# Mutating a minibinder against a bacterial multi-ubiquitin domain-containing protein

The target was a bacterial multi-ubiquitin domain-containing protein, or possibly one domain of it.

Target sequence: MSEHPKKFVTIIVEATAHEWPKDEITYAEVVTLEDPEFPQHPERVYSVTYERAHGNKSGVLSPGGSVKVKDGMVFYAKDTGES

Starting binder: NESEKEIEAAVQRMEEMIEKYAGKMSILDFLKMFKKEYPNFEEILDKYRRDPRVKRIKKRVLREFKQ

Predicted structure:
């Protein structure tokens, strides 16, 4: 079974580079890249923001939301429940 | 202890790279180069990602290479 290779871009989460399909990324996915334990601890609340999206836009990625990725897009993920 | 030394060494190495390359290349190019040059440090930074010093240096990278 032959399929076209899926295009990947490099995104940055807290200064760590990750390869991601050129598609969307969800809040939960961004948080999980930073905190791999997050799927087992969904009660943890993170503040997620991004920069360098399409059109060089910045914004907030809310829980339950998603955003289209772009090569070099930067995400900030801060645990708001951590003392 | 060994964890403290590992963290301090990783942070120091990244500070040196920031000072050398900040303003001279994009953040994407910097992180690609860093990953290629120091693949074990990526594991160290990930292992200690919750340490305040690691968090601080990551914010510095993002700030220094923000254009």
């Amino acid at each position: 079974m032959s399929e076209h290779p899926k295009k990947f871009v490099t995104i940055i989460v807290e200064a760590t580079a990750h390869e991601w399909p050129k598609d969307e990324i969800t809040y939960a996915e961004v948080v999980t890249l930073e905190d791999p334990e997050f799927p087992q601890h969904p009660e943890r609340v993170y503040s997620v923001t991004y920069e360098r999206a399409h059109g060089n836009k910045s914004g907030v990625l809310s829980p339950g939301g998603s955003v289209k990725v772009k090569d070099g897009m930067v995400f900030y993920a801060k645990d708001t429940g951590e003392s | 202890n060994e964890s403290e030394k590992e963290i301090e060494a990783a942070v120091q190495r990244m500070e040196e790279m920031i000072e050398k390359y900040a303003g001279k290349m994009s953040i994407l190019d910097f992180l690609k180069m860093f990953k290629k040059e120091y693949p074990n440090f990526e594991e160290i930074l990930d292992k200690y990602r919750r340490d305040p010093r690691v968090k601080r240096i990551k914010k510095r990278v993002l700030r220094e290479f923000k254009q």

Nothing was measured in a lab: every structure and outcome here was a computational prediction.

## Trial 1: V61I

The binder's V61, in helix 4, rested against target A15 and was changed to isoleucine. Predicted affinity held about level, so the starting design remained the baseline. I61 also touched A15, suggesting that its extra carbon found little to do.

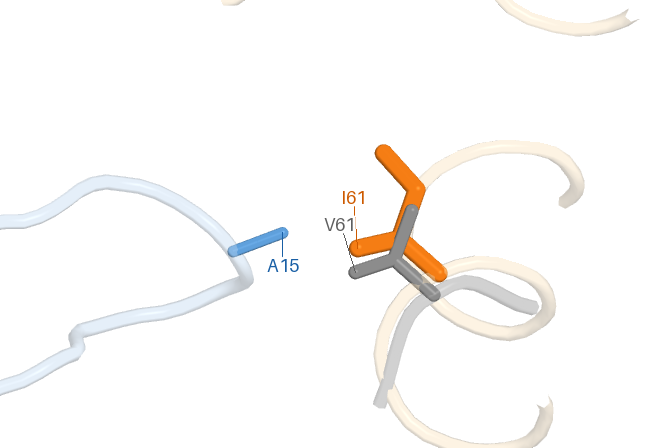
V61I beside target A15, with the old side chain in gray, the new one in orange and the target residue in blue. These views use one predicted model apiece and draw its polar contacts as dashes; the text counts only contacts that most of the models share.

## Trial 2: L31D and E42H

L31D replaced a helix 2 leucine lying against target I12 and A15, while E42H replaced a helix 3 glutamate that grazed target T16 and A17. The pair was expected to reduce affinity and was dropped. Neither new side chain could be placed reliably. Burying aspartate against nonpolar residues is usually costly, though this trial alone could not assign blame.

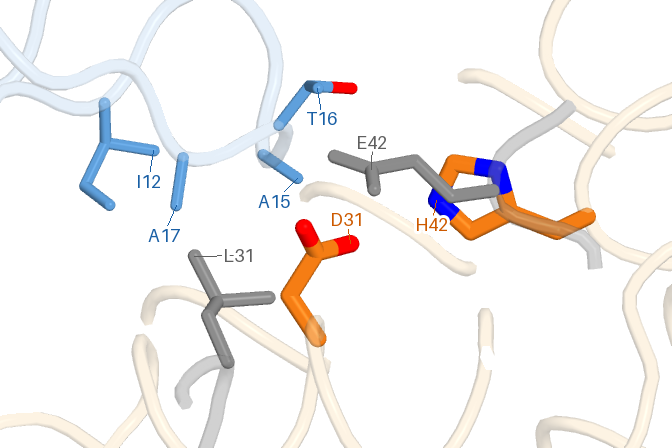
L31D and E42H with target I12, A15, T16 and A17.

## Trial 3: R50K

The binder's loop residue R50, which formed salt bridges with target D35 and E37 near the like-charged R44, became lysine. The swap was predicted to be tolerated, leaving the baseline unchanged. K50 stayed near R44 without either bridge, while binder Q67 gained a backbone hydrogen bond to target R52. Perhaps a positive charge sufficed in this mostly acidic area.

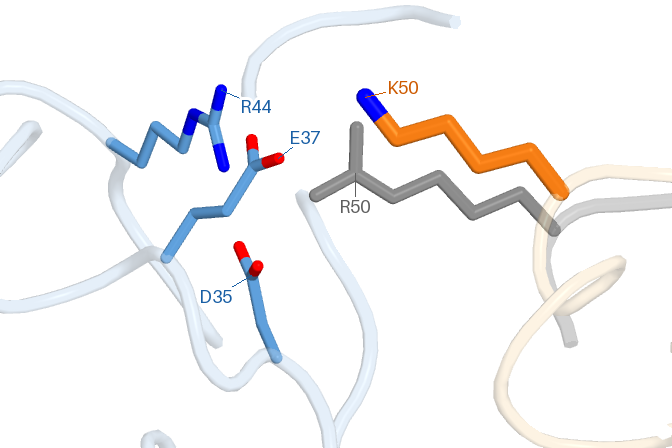
R50K with target D35, E37 and R44.

## Trial 4: M33A and F65L

M33A altered a helix 2 residue with no consistent target contact, and F65L altered a helix 4 residue that only brushed target R52. Expected affinity hardly moved, and the pair was not adopted. The new side chains' positions were uncertain, but neither original seemed to contribute much.

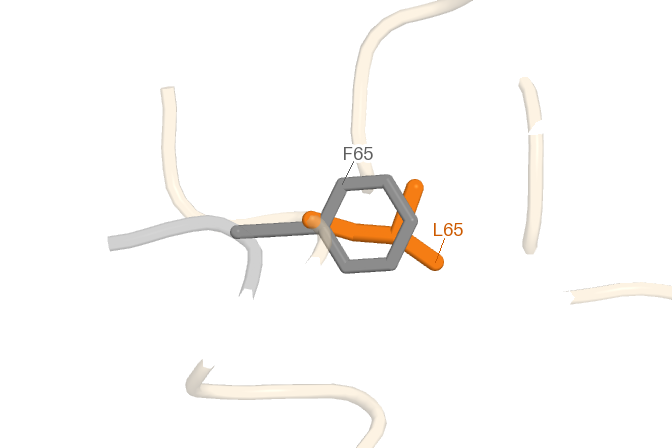
F65L, with no target residue near enough to be drawn.

## Trial 5: I27V and L62V

Two binder residues shrank to valine: I27 in helix 2, which touched target I12, and L62 in helix 4, which touched target E14, A15 and Y76. This variant was expected to be a weaker binder and was set aside. No dependable pose emerged. Shorter side chains may have left gaps at either site or both.

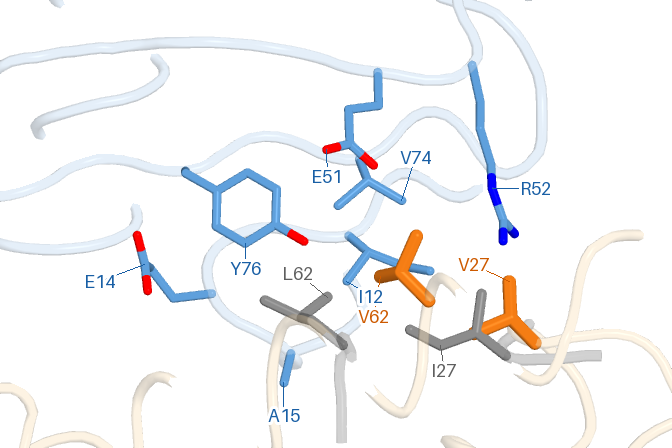
L62V and I27V with target residues including I12, E14, A15 and Y76.

## Trial 6: K58M

Methionine replaced K58, a helix 4 lysine lying along target E14 and A15. Predicted affinity decreased, so lysine stayed. M58's contacts could not be established. Methionine is similar in size but neutral, so the loss may have reflected a missing attraction to the acidic target surface.

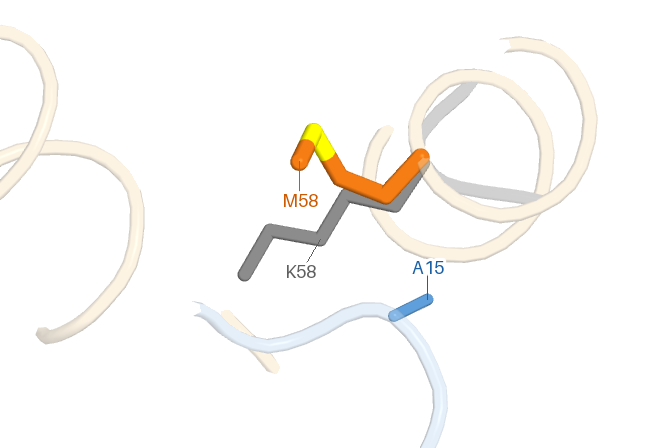
K58M near target A15, with the old binder laid onto the new pose.

## Trial 7: E42H

E42H returned alone, at the helix 3 position that skimmed target T16 and A17. It was predicted to be neutral and was not kept. H42 made no lasting target contact, although binder K58 gained a hydrogen bond to T16. This pointed to L31D as the likely source of the damage in trial 2.

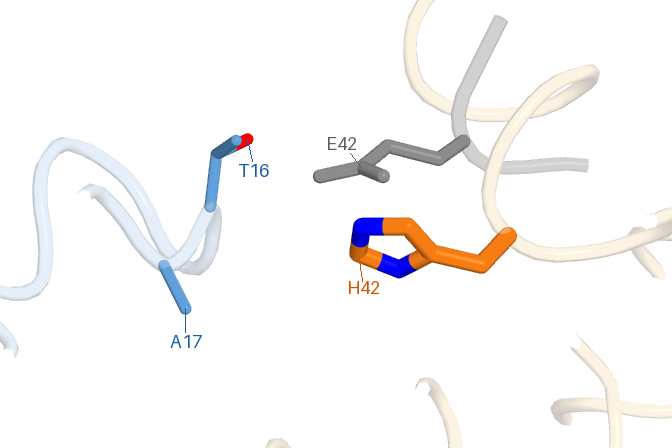
E42H beside target T16 and A17.

## Trial 8: L62A

The binder's L62 was cut back to alanine where it met target E14, A15 and Y76. The mutation was predicted to destabilize the complex and was rejected. The resulting geometry was unclear, but a lone methyl group probably could not cover the surface that leucine had.

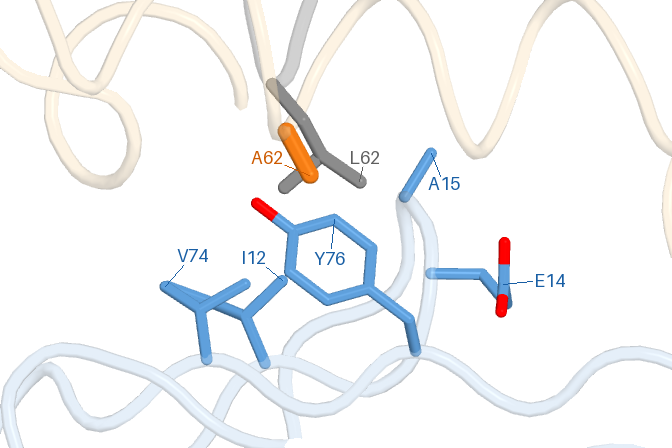
L62A with target I12, E14, A15, V74 and Y76.

## Trial 9: R49S and F65L

R49S shortened a loop residue that leaned on target E34 and hydrogen-bonded to its backbone. With it came F65L, at the helix 4 position just reaching target R52. Predicted affinity increased, and both mutations entered the baseline.

S49 preserved both E34 interactions, while L65 had no regular partner. Binder D46 gained a hydrogen bond to target T16, and binder R50 gained one to target Y46, plus a salt bridge with D79. A smaller neighbor may have let R50 settle better, but neither mutation was tested alone.

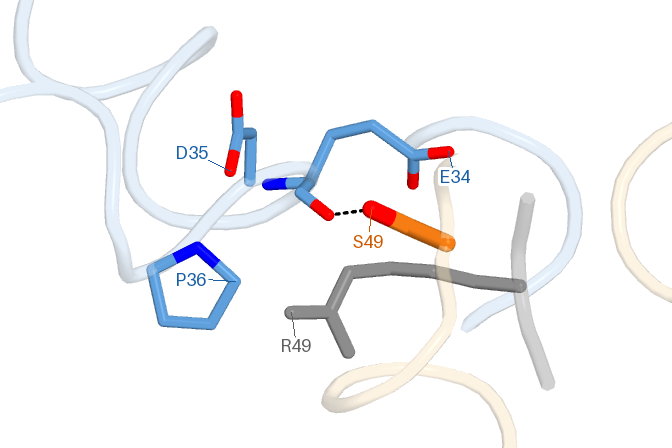
R49S with target E34, D35 and P36.

## Trial 10: D46I

Isoleucine replaced D46, the helix 3 aspartate now hydrogen-bonded to target T16. This was expected to enhance affinity greatly, and it became the new baseline. I46 nestled against target T16 and P36. Threonine's methyl group and proline's ring offer nonpolar surface, which likely suited isoleucine better than a charged group that is costly to pull from water.

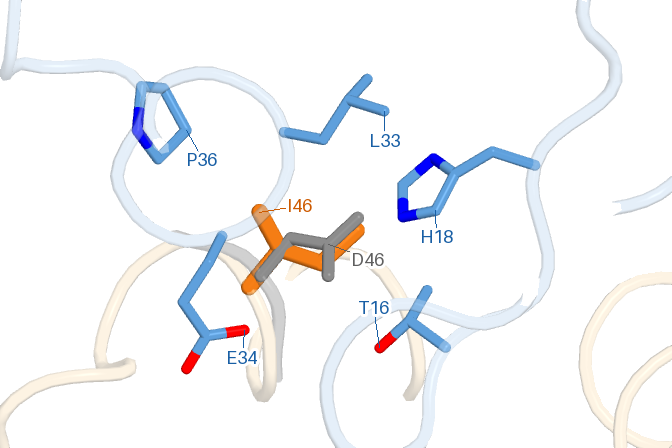
D46I with target T16, H18, L33, E34 and P36.

## Trial 11: I27F and K66Y

I27F enlarged the helix 2 contact with target I12. K66Y replaced a loop lysine that formed a salt bridge with target E51, touched R52 and hydrogen-bonded to Y76. Together they were predicted to be damaging and were discarded.

F27 still met I12, and Y66 lay against target E51, R52 and V74, hydrogen-bonding to the first two. However, the salt bridge disappeared, and binder L28 lost touch with target G72. Either the missing charge or crowding by phenylalanine could have been responsible.

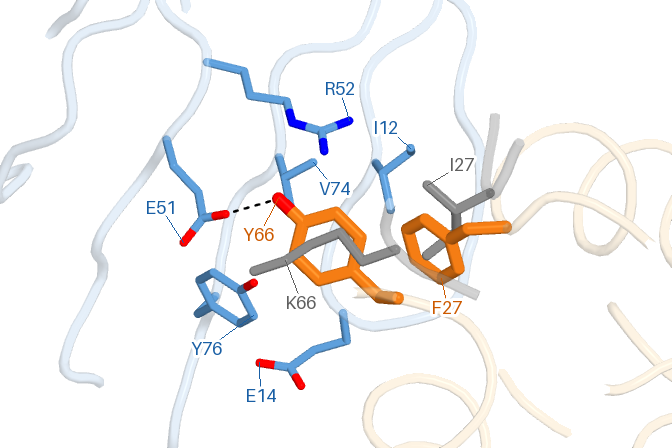
K66Y and I27F with target residues including I12, E51, R52, V74 and Y76.

## Trial 12: L62E

Glutamate took the place of binder L62, which in this baseline contacted target E14 and Y76. Predicted affinity fell, and leucine was retained. E62 still reached Y76 but brought its negative charge close to E14, making repulsion a plausible cause. Binder I27 and K66 also lost their packing against target I12 and R52, respectively.

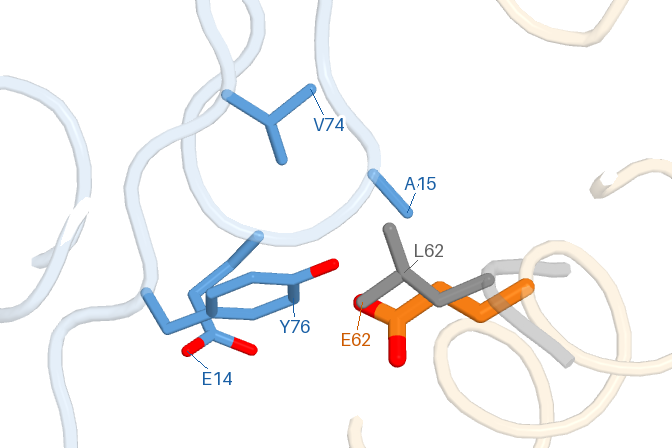
L62E with target E14, A15, V74 and Y76.

## Trial 13: R50W

By now, binder R50 formed salt bridges with target D35, D79 and E82, hydrogen-bonded to Y46 and lay against R44. Changing it to tryptophan was expected to give a much weaker binder, so the baseline stood. W50 found no stable hold on the target. A bulky, neutral ring apparently could not replace a flexible, positive side chain among these carboxylates.

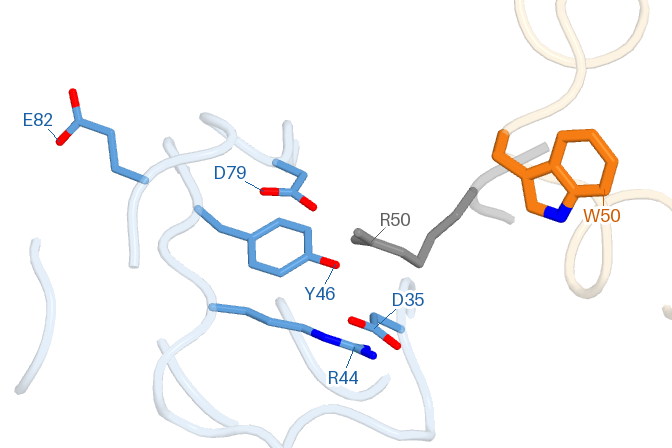
R50W with target D35, R44, Y46, D79 and E82.

## Trial 14: R50D and K58R

R50D reversed the charge facing the same acidic cluster, while K58R changed the helix 4 lysine that touched target A15 and now paired with E34. Predicted affinity dropped sharply, and neither was carried forward. The new residues could not be positioned with confidence. Repulsion of D50 would fit the earlier results, though K58R's share remained unknown.

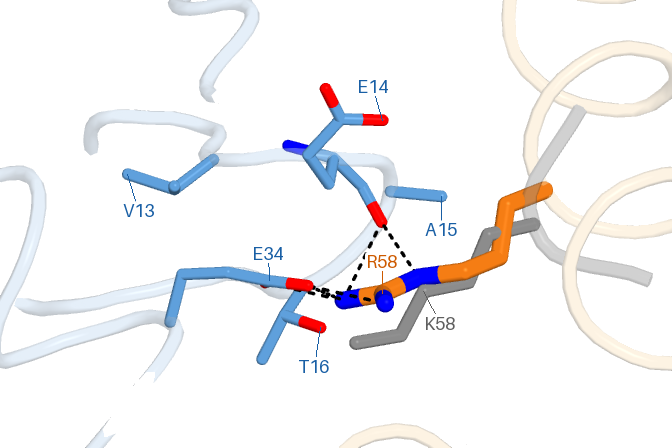
K58R with target V13, E14, A15, T16 and E34.

## Trial 15: E42Q and L62Y

E42Q neutralized the helix 3 glutamate now resting on target T16, and L62Y put a ring where leucine met target E14 and Y76. The combination was predicted to be tolerated without a clear gain, so the baseline held.

Both new residues kept those contacts. Q42 added a hydrogen bond to the backbone of target A17, while Y62 touched A15 and bonded to its backbone. Losses elsewhere may have offset this: binder K35's hydrogen bond to A17, and the packing of binder I27 and K66 against target I12 and R52.

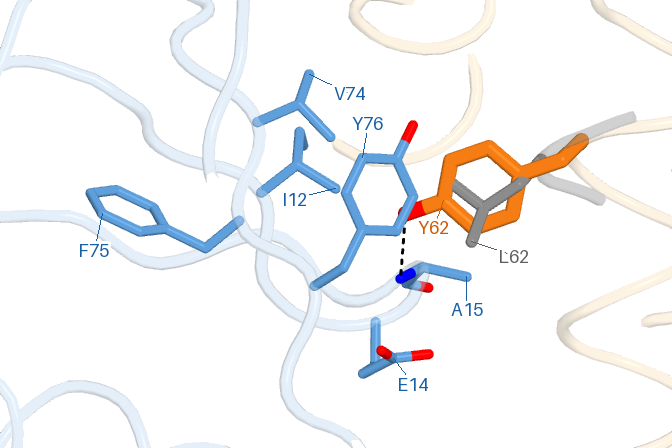
L62Y with target residues including E14, A15 and Y76.

## Trial 16: K55S

Serine replaced K55, a helix 4 lysine in only glancing contact with target S83. The mutation was predicted to destabilize the complex severely and was rejected. S55 had no persistent target contact, and so small a difference did not explain the size of the effect. Longer-range attraction or helix stability may have mattered.

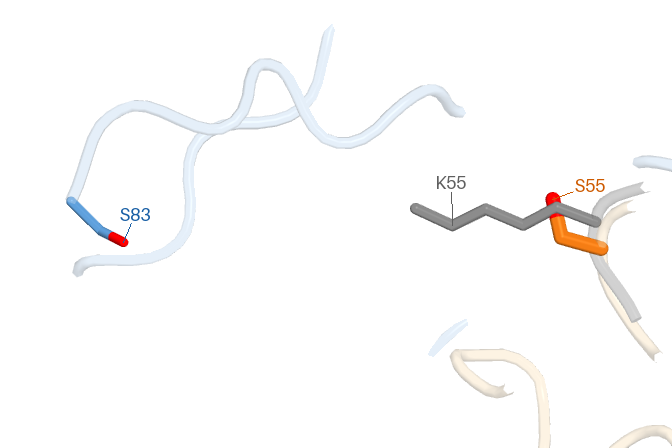
K55S near target S83.

## Trial 17: E42Q

E42Q was tried alone, at the helix 3 position against target T16. It was predicted to be advantageous and joined the baseline. Q42 kept that contact and hydrogen-bonded to the backbone of target A17, while binder L62 regained contact with target A15.

Glutamine's amide can donate a hydrogen bond, which glutamate cannot. That bond may have mattered more than losing the charge, since histidine had brought no gain on an earlier baseline. The result also suggested that L62Y had cancelled the benefit in trial 15.

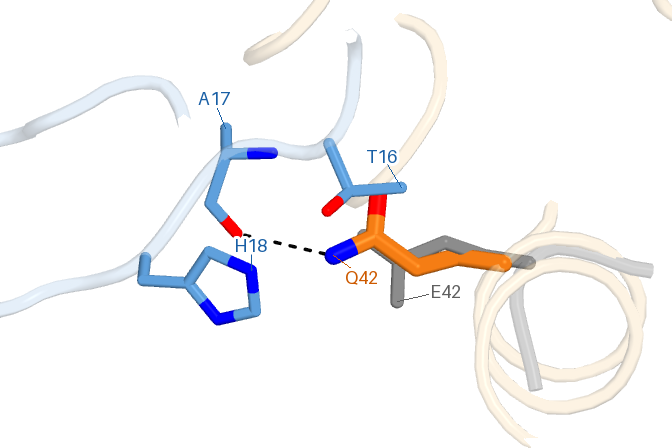
E42Q with target T16, A17 and H18.

## What this target wants from a binder

The best design carried E42Q, D46I, R49S and F65L. It had a confidently modelled interface and was expected to be a far stronger binder than the starting design.

Final binder: NESEKEIEAAVQRMEEMIEKYAGKMSILDFLKMFKKEYPNFQEILIKYSRDPRVKRIKKRVLRELKQ

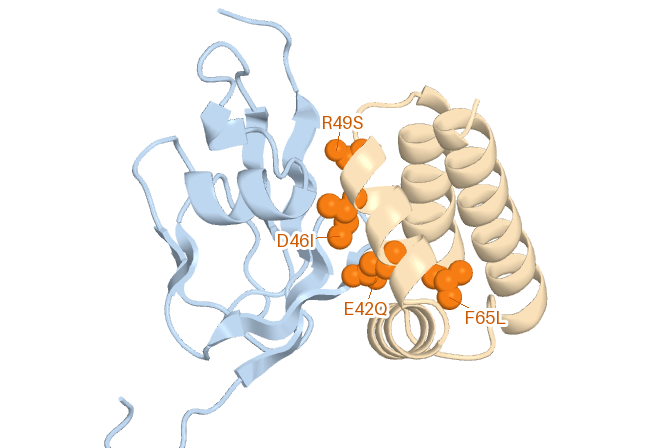
The final complex, with the target in pale blue, the binder in pale orange and side chains that differ from the start as orange spheres.

The predictions favored a nonpolar center, with binder I27, L28, L31, V61 and L62 covering the surface around target I12, A15 and Y76. Isoleucine at 46 extended that coverage to target T16 and P36, and glutamine at 42 reached the backbone of A17. Serine at 49 was enough to hold the backbone of target E34.

Around this center, they favored positive binder residues: R50 facing target D35 and D79, K58 facing E34 and probably K66 facing E51. Lysine was tolerated at 50 in the starting design, and K55 mattered despite its slight contact.

The predictions argued against acidic or very small side chains at 62 and against neutral replacements such as R50W, K55S and K58M. Aspartate at 31 or 50 and resizing I27 also looked unfavorable, although those changes were only tried alongside other mutations.